Fitting a minibinder to 2-isopropylmalate synthase

A beta sheet is an awkward surface to grip. Its backbone polar groups are mostly paired with one another, and its face can mix aromatic rings, small side chains and hydroxyl groups. A helical binder has to cover the greasy parts without stranding polar atoms away from water. That is the problem posed here by 2-isopropylmalate synthase from Enterobacteriaceae, an enzyme of leucine biosynthesis.

The target sequence, which may be one domain of the enzyme, is: MARIKTAPRQLLDYRTESQADGSLQLWARIQTQDGVITLQGKGNGLLSAAADAIKSRFALTLSIEDYHEHTLGRHSESRSAAYIRCIFRQGASHWGTGIDNDVSRASLQALLNALPVG

The starting minibinder, 94 residues long, is: QNLRDRIVDALRRFFASNPDFSPPMQEAIEEMAENNPFYALQQLYALLTGEEDAEEFISLIRSVLSEEEGDEEELEELEELLEELERELRRRRR

Modelled complex:
């Protein structure tokens, strides 16, 4: 019996709240192989808040080096694709991709997929 | 050469045959494949909107399988992935 591999970290949902100082607070629930975890972070925008949350939760150094996005599909069924390259400790870099109807969800998934797996 | 390396090589050949894909897309997929080749195949398939590109991609996976070299469990997983992708391609045409 064979199974199709899944993402090691799958975004379940998220929400944000704008702060009076213009910053953004993020809460996200992530499915991992060990169960569901919650991330929270703060930043100047969605990805910076997510990066903050990831750095705190996983004790990582992380910077976003490249970000690209575009639509997929040809009709009202369009989805978004996002590609994020992150730089980690010792200069290691990784790309991640994400696909979702919502570009914000696609971007968050791309960021999760850029994280080291092992 | 193990199955994972053969998948990475196949992806590089696919992109060489399809130079219109953006460099960030190619780089992201190829790098992802080094860590999780089966997930990378799924991600690339989802990014392919053209029928010809999707058929070429499936044909490439089929050719990797036809060499029948590599760990038997991994070959079975690739076969299952191929069958799922073929079902998805038929569904997309509807």
């Amino acid at each position: 019996m064979a199974r199709i591999k899944t993402a090691p970290r799958q975004l379940l949902d998220y929400r944000t709240e704008s702060q009076a100082d213009g910053s953004l607070q993020l809460w996200a629930r992530i499915q991992t192989q060990d169960g569901v975890i919650t991330l929270q972070g703060k930043g100047n925008g969605l990805l910076s808040a997510a990066a903050d949350a990831i750095k705190s939760r996983f004790a990582l150094t992380l910077s976003i080096e490249d970000y690209h996005e575009h639509t997929l599909g040809r009709h009202s069924e369009s989805r978004s694709a996002a590609y994020i390259r992150c730089i980690f400790r010792q200069g290691a870099s990784h790309w991640g991709t994400g696909i979702d109807n919502d570009v914000s969800r696609a971007s968050l998934q791309a960021l999760l997929n850029a994280l080291p797996v092992g | 050469q193990n199955l994972r390396d053969r998948i990475v090589d196949a992806l590089r050949r696919f992109f060489a045959s399809n130079p219109d894909f953006s460099p960030p897309m190619q780089e992201a997929i190829e790098e992802m494949a080094e860590n999780n080749p089966f997930y990378a195949l799924q991600q690339l398939y989802a990014l392919l909107t053209g029928e010809e590109d999707a058929e070429e991609f499936i044909s490439l996976i089929r050719s990797v399988l036809s060499e029948e070299e590599g760990d038997e469990e991994e070959l079975e997983e690739l076969e299952e992935l191929l069958e799922e992708l073929e079902r998805e391609l038929r569904r997309r045409r509807r």

All structures and binding effects here are computed rather than measured, and they could be mistaken. Each step mutates the parent, meaning the best design so far, and is compared with it. The first parent has no reliably predicted position on the target.

Step 1. Would the A28W variant hurt the binder's grip on the target?

Prediction: yes, it would weaken binding. The mutation puts a bulky indole in place of a methyl group on the binder's second helix. Neither version settles into a dependable pose, so no contact can explain the loss. The starting design remains the parent.

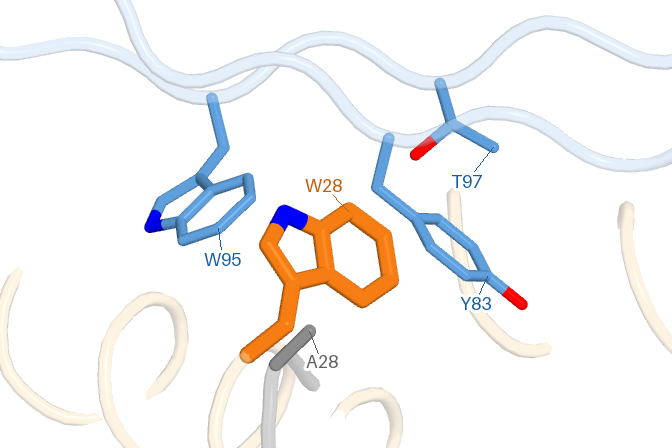
A28W near target Tyr83, Trp95 and Thr97, with the old binder laid onto the new pose, the old side chain gray, the new one orange and target residues blue. Each close-up shows one of several predicted models, with close polar atoms joined by dashes; a bond that most other predictions lack is treated as absent in the text.

Step 2. Consider F38L/Q43L. Does it raise, lower or preserve binding?

Prediction: it lowers it. On the binder's third helix, an aromatic ring and a polar amide both become leucine. The placement is still uncertain, and the effects of the two mutations cannot be separated. Both are dropped.

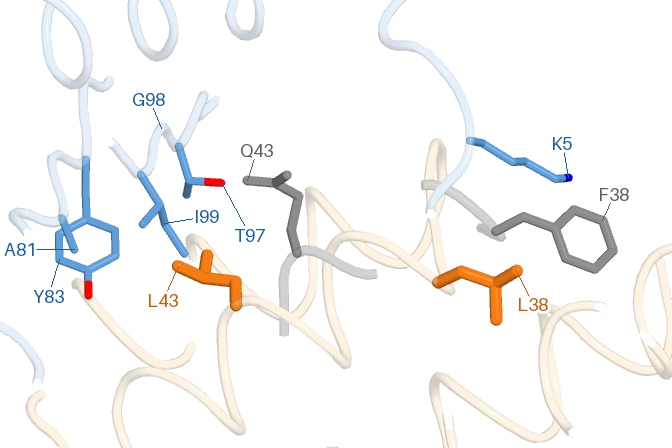
F38L/Q43L with target Lys5, Ala81, Tyr83, Thr97, Gly98 and Ile99.

Step 3. How would P24I/M32Q change the binder's engagement with the target?

Prediction: it strengthens engagement. A credible pose now appears, with the binder's second helix against the sheet. Its Ile24 rests on target His68, Tyr83 and Trp95, and its Gln32 forms a hydrogen bond with target Thr97. A branched hydrocarbon suits aromatic rings, and an amide can pair with a hydroxyl far better than methionine can. Either mutation or both could account for the gain, and the pair is carried forward.

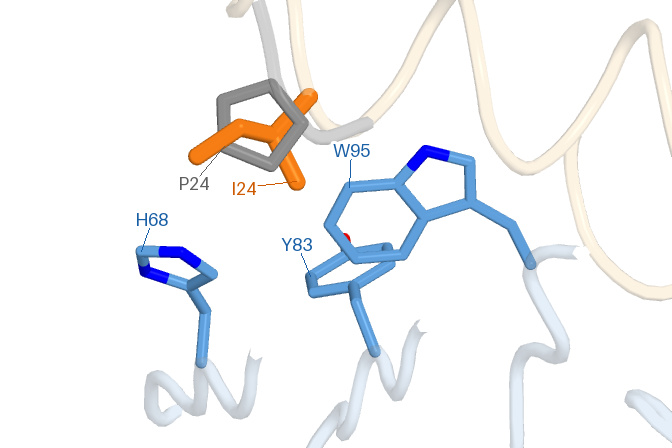
P24I with target His68, Tyr83 and Trp95.

Step 4. What happens to affinity when R4I is introduced?

Prediction: affinity falls. Arg4, on the binder's first helix, has no lasting contact with the target, whereas isoleucine there touches target Arg3. Binder Gln32 also gains a hydrogen bond to the backbone of target Thr97, but binder Ile24 leaves target Tyr83. The lost packing may outweigh the additions, though the contacts do not settle it. Arg4 stays.

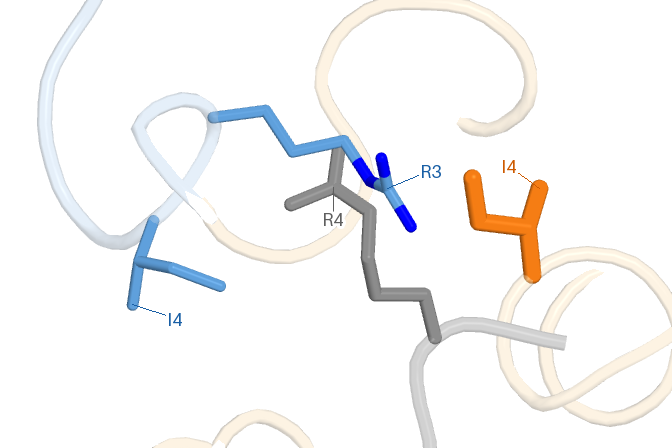
R4I with target Arg3 and Ile4.

Step 5. Does Q42L/L81K improve or worsen binding?

Prediction: it worsens it greatly. In the parent, Gln42 on the third helix only grazes target Lys5, and Leu81 on the fifth holds no contact with the target. The variant has no trustworthy pose. So little direct contact is at stake that the cause may lie within the binder, perhaps a charged lysine disturbing the packing between its helices. Neither mutation is kept.

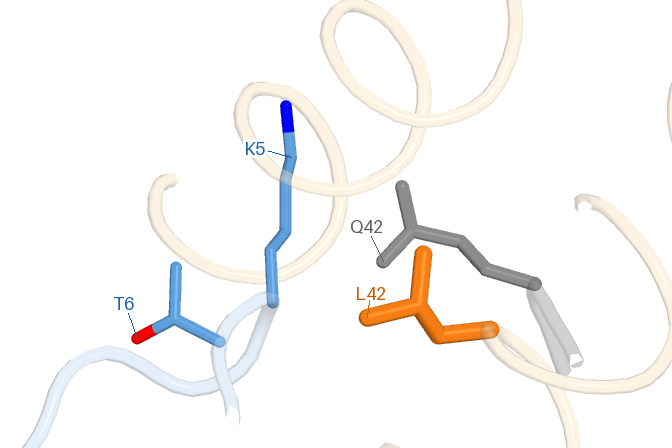
Q42L with target Lys5 and Thr6, the variant laid onto the earlier design's pose.

Step 6. Would E30V hurt the binder's grip?

Prediction: no, it would improve it. Position 30 is on the binder's second helix, but neither glutamate nor valine stays in touch with the target. Nearby, binder Gln32 gains a hydrogen bond to the backbone of target Thr97. That bond also appears in the unsuccessful R4I variant, so it is hardly a full explanation. Removing the charge may help indirectly, by changing how the helix sits. Val30 joins the parent.

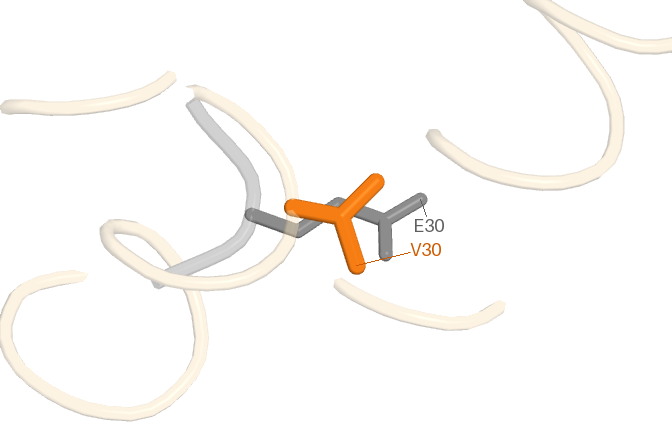
E30V, with no target residue close enough to be drawn.

Step 7. Consider E31S/F38A/E67R. Does it raise, lower or preserve binding?

Prediction: it roughly preserves it. Binder Glu31 lies against target His94 and Trp95 and hydrogen-bonds to the Trp95 backbone. The shorter serine gives up His94 but keeps the bond and the packing on Trp95. Alanine at binder position 38 loses the phenylalanine's contact with target Ile4, and position 67, on the fourth helix, stays clear of the target with either charge. Elsewhere, binder Gln43 reaches target Ile99 while binder Ile24 leaves target Tyr83. Gains and losses may cancel, and the parent is unchanged.

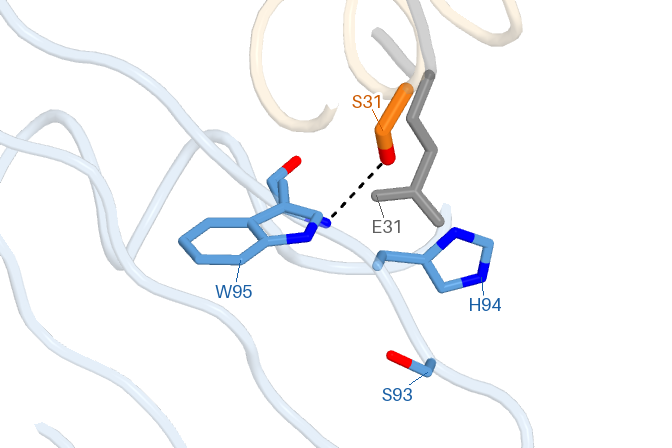
E31S with target Ser93, His94 and Trp95.

Step 8. How would Y39V change engagement?

Prediction: it weakens engagement. Tyr39, on the binder's third helix, packs against target Thr6, Ala7 and Asn113, and hydrogen-bonds to that asparagine. Valine retains only Ala7. It has neither the reach of the ring nor a hydroxyl, which probably explains why it cannot bridge the target's N-terminal loop and the helix bearing Asn113. Tyr39 is retained.

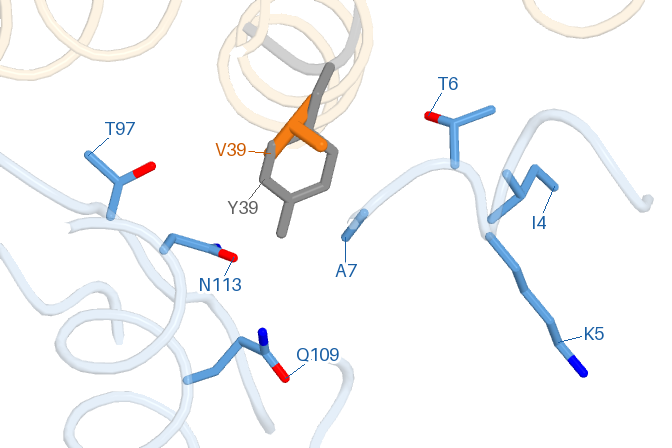
Y39V with target residues including Thr6, Ala7 and Asn113.

Step 9. What happens to affinity with M25E/Q43N?

Prediction: affinity falls steeply. Binder Met25 rests on target Tyr83, and glutamate keeps that contact while adding a hydrogen bond to target His70. Binder Gln43 rests on target Thr97, whereas asparagine bonds to its backbone and touches target Ile99. Binder Ile24 loses target Tyr83. New hydrogen bonds do not guarantee a gain, since polar groups must shed water to form them. The pair is discarded.

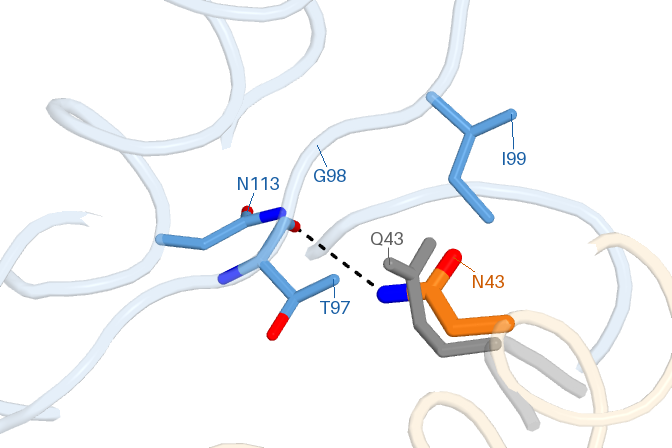
Q43N with target Thr97, Gly98, Ile99 and Asn113.

Step 10. Does I24V/E31S improve or worsen binding?

Prediction: it improves it. Binder Val24 covers target His68, Tyr83 and Trp95 just as isoleucine does. Binder Ser31 again keeps the packing and backbone bond at target Trp95 while giving up His94. Binder Asn35 now meets target Val117, although binder Gln32 loses its hydrogen bond to the side chain of target Thr97. Smaller side chains may let the helix sit more comfortably, but neither mutation is tested alone. Both pass into the parent.

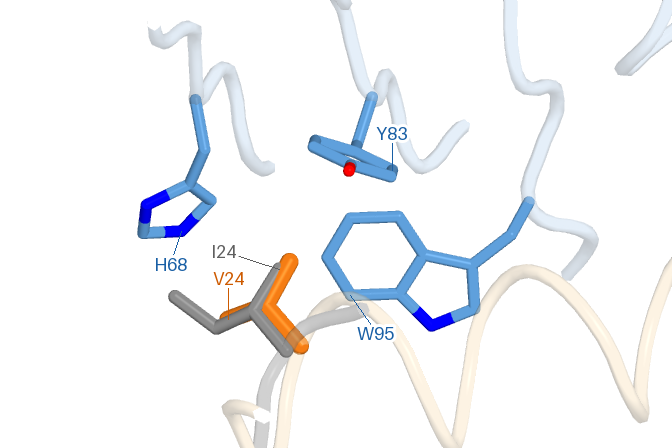
I24V with target His68, Tyr83 and Trp95.

Step 11. Would Q43N on its own hurt the binder's grip?

Prediction: yes, it would weaken binding. In this parent, Gln43 packs against target Thr97 and hydrogen-bonds to its backbone. Asparagine, one carbon shorter, touches target Thr97 and Ile99 but loses the bond. Binder Gln32 regains its bond to target Thr97 and binder Leu47 meets target Tyr83, while binder Gln32 and Gln42 part from target Gly96 and Lys5, respectively. A short polar side chain seems a poor fit at position 43, and glutamine stays.

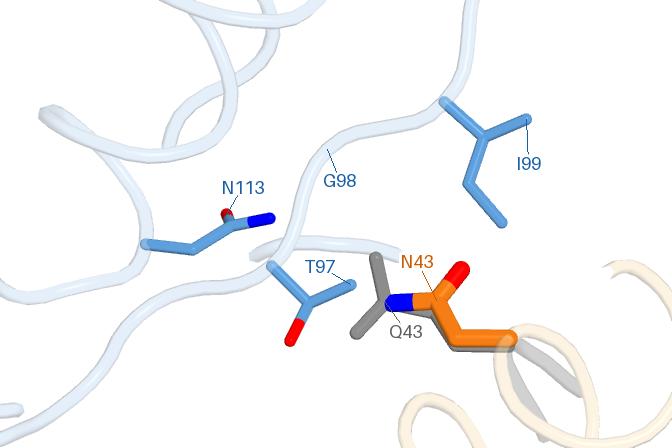
Q43N with target Thr97, Gly98, Ile99 and Asn113.

Step 12. Consider M25E alone. Does it raise, lower or preserve binding?

Prediction: it lowers it. Glutamate again keeps the methionine's contact with target Tyr83 and bonds to target His70, while binder Gln32 stops packing against target Gly96 and Thr97. Partly burying a carboxylate beside an aromatic ring may cost more than the bond returns. Both mutations from step 9 have now proved unfavorable separately in the model, and Met25 remains.

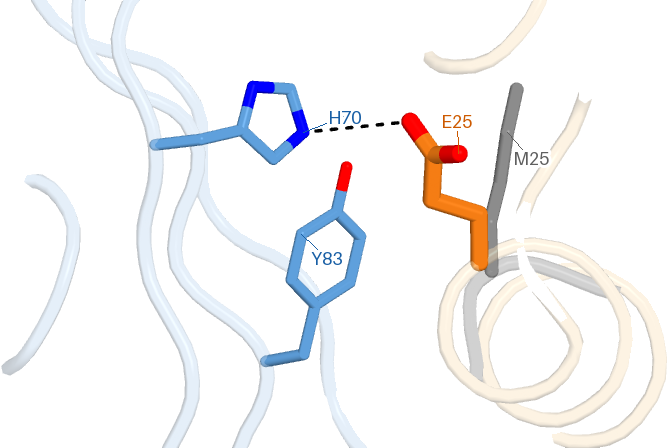
M25E with target His70 and Tyr83.

Step 13. How would A28F/E77Q change engagement?

Prediction: it weakens engagement severely. In the parent, Ala28 nestles against target Tyr83 and Trp95, and Glu77 on the fifth helix touches target Arg3. The variant can no longer be placed with confidence. A phenyl ring probably lacks room where a methyl group already meets the target's rings, which would also fit the outcome of A28W. The lost charge at position 77 could contribute too. Both mutations are set aside.

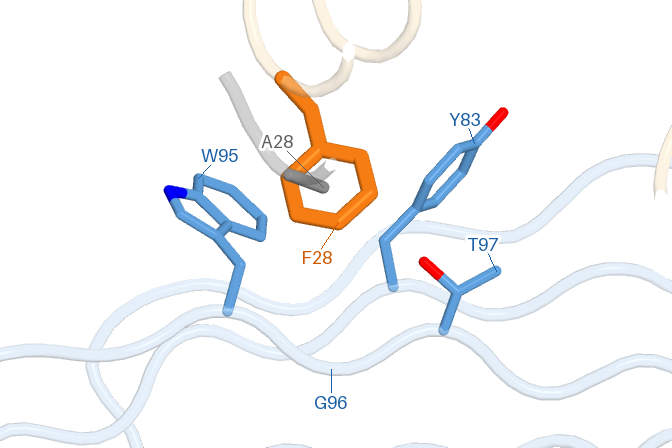
A28F with target Tyr83, Trp95, Gly96 and Thr97.

Step 14. What happens to affinity with Q43S/E74F?

Prediction: affinity drops sharply. Binder Ser43 bonds to the side chain of target Thr97, losing the glutamine's packing and backbone bond. Position 74, on the binder's fifth helix, keeps no contact as either glutamate or phenylalanine. The pose shifts, pulling binder Gln32 off target Gly96 and Thr97 and binder Gln42 off target Lys5. Serine may simply be too short, though the added phenylalanine could share the blame. The parent stands.

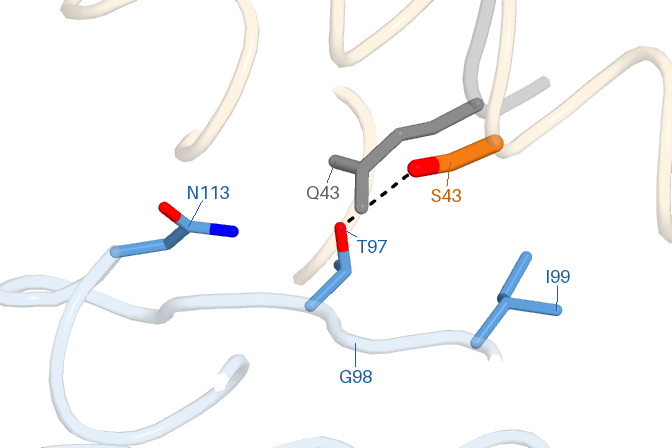
Q43S with target Thr97, Gly98, Ile99 and Asn113.

Step 15. Does V24I/S31D/Q43N improve or worsen binding?

Prediction: it worsens it substantially. Binder Ile24 and Asp31 keep the contacts of the residues they replace, while Asn43 again touches target Ile99 and loses the bond to the Thr97 backbone. Q43N alone gives a milder loss, so the other mutations may add a penalty, perhaps from holding a charge close to target Trp95. The contacts do not reveal it. None of the three is adopted.

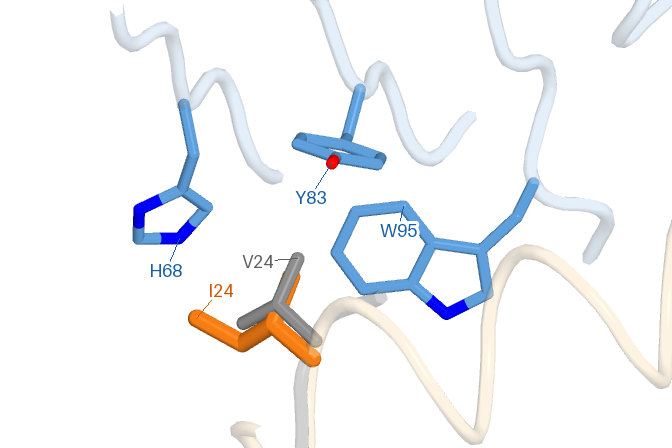
V24I with target His68, Tyr83 and Trp95.

Step 16. Would F38Y/Q43M/E77S hurt the binder's grip?

Prediction: no, it would improve it. Binder Met43 gives up the glutamine's hydrogen bond and spreads across target Ala81, Tyr83, Thr97, Gly98 and Ile99. A long, flexible, nonpolar side chain suits this largely hydrophobic patch. Binder Tyr38 and Ser77 lose their predecessors' contacts with target Ile4 and Arg3, respectively.

The pose also shifts. Binder Val24 and Met25 leave target Tyr83, and Met25 meets target His70. Binder Gln32 leaves target Gly96 but bonds to target Thr97 and the backbone of Asn113. Methionine is the likeliest source of the gain, although it is not tested alone. All three mutations are carried forward.

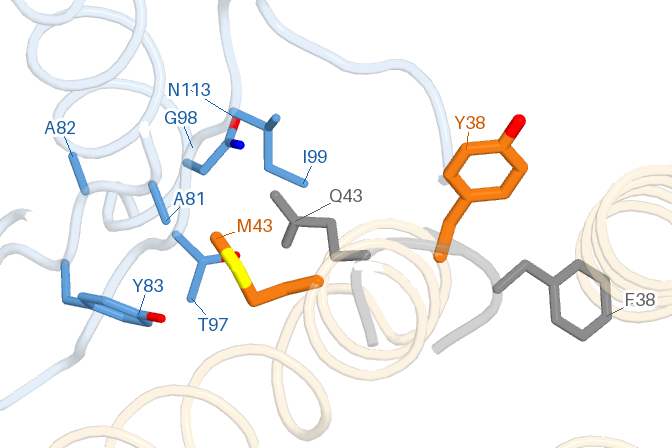
Q43M and F38Y with target residues including Ala81, Tyr83, Thr97, Gly98 and Ile99.

Step 17. Consider V24I/Y38F. Does it raise, lower or preserve binding?

Prediction: it leaves it about the same. Either residue at binder position 24 rests on target His68 and Trp95, and neither ring at 38 stays in contact with the target. Binder Met25 regains target Tyr83, and binder Tyr39 trades target Pro8 for packing and a backbone bond at Thr97. Binder Gln32 stops packing on target Thr97, and binder Met43 leaves target Ala81. These exchanges seem to balance, suggesting that the hydroxyl of Tyr38 matters little. The parent keeps Val24 and Tyr38.

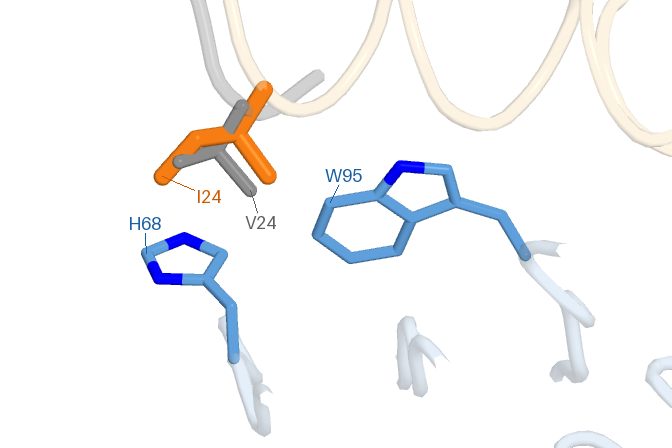
V24I with target His68 and Trp95.

Step 18. How would M43N change engagement?

Prediction: it weakens engagement greatly. Asparagine bonds to both the backbone and side chain of target Thr97 and still touches Ile99, but it no longer covers Ala81, Tyr83 or Gly98. As the pose shifts, binder Val24 and Met25 return to target Tyr83 and binder Leu47 meets target Ile99. Binder Met25 loses target His70, and binder Gln32 loses its packing and side-chain bond at target Thr97. This single mutation suggests that broad nonpolar coverage is worth more here than the asparagine's hydrogen bonds. Met43 stays.

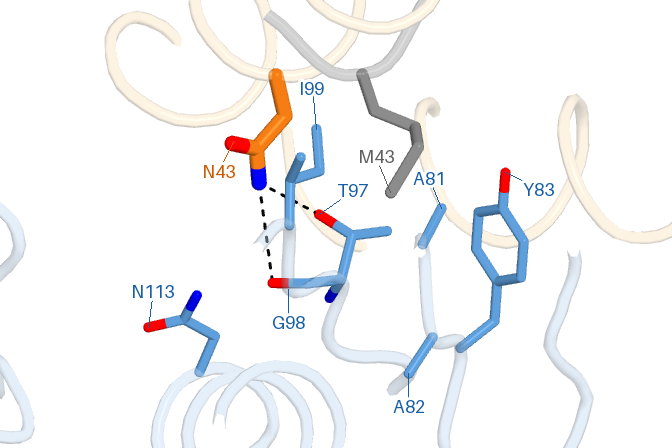
M43N with target residues including Ala81, Tyr83, Thr97, Gly98 and Ile99.

The best design overall comes from step 16 and differs from the start by P24V/E30V/E31S/M32Q/F38Y/Q43M/E77S. It has a confidently modelled interface and is predicted to bind far better than the starting design.

Its sequence is: QNLRDRIVDALRRFFASNPDFSPVMQEAIVSQAENNPYYALQMLYALLTGEEDAEEFISLIRSVLSEEEGDEEELESLEELLEELERELRRRRR

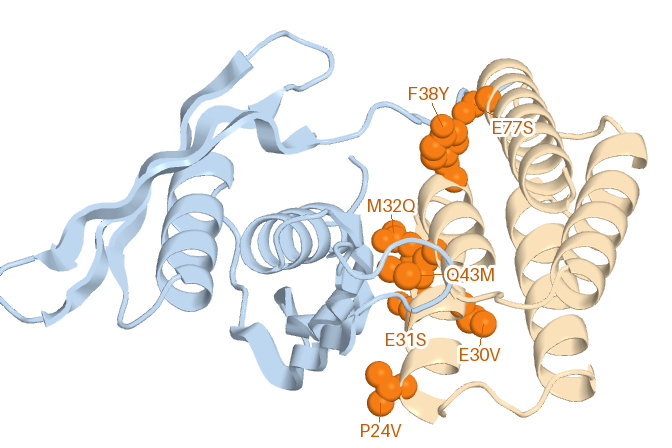
The whole final complex, with the target pale blue, the binder pale orange and the side chains that differ from the start as orange spheres.

For this target, the predictions favor an interface carried by the binder's second and third helices. The second helix covers the target's aromatic residues, with valine or isoleucine at 24 against His68 and Trp95, methionine at 25 against His70, and a small alanine at 28 against Tyr83 and Trp95. Its polar side chains supply hydrogen bonds: Glu27 to target Trp95, Ser31 to that residue's backbone, Gln32 to target Thr97 and the Asn113 backbone, and Asn35 to target His94. Valine is preferred to glutamate at 30, although it does not touch the target.

On the third helix, the predictions favor tyrosine at 39, lying against target Pro8 and Asn113, and methionine at 43, spanning the patch from target Ala81 and Tyr83 to Ile99. Farther out, binder Glu73 forms a salt bridge with target Arg3, though it is never mutated and, like Glu27 and Asn35, its value is untested.

The predictions argue against short polar side chains at binder position 43, glutamate at 25, valine at 39, isoleucine at 4 and bulky rings at 28, and they advise caution with the Q42L/L81K pair. Above all, they favor keeping the sheet's nonpolar surface closely covered over adding hydrogen bonds at its expense.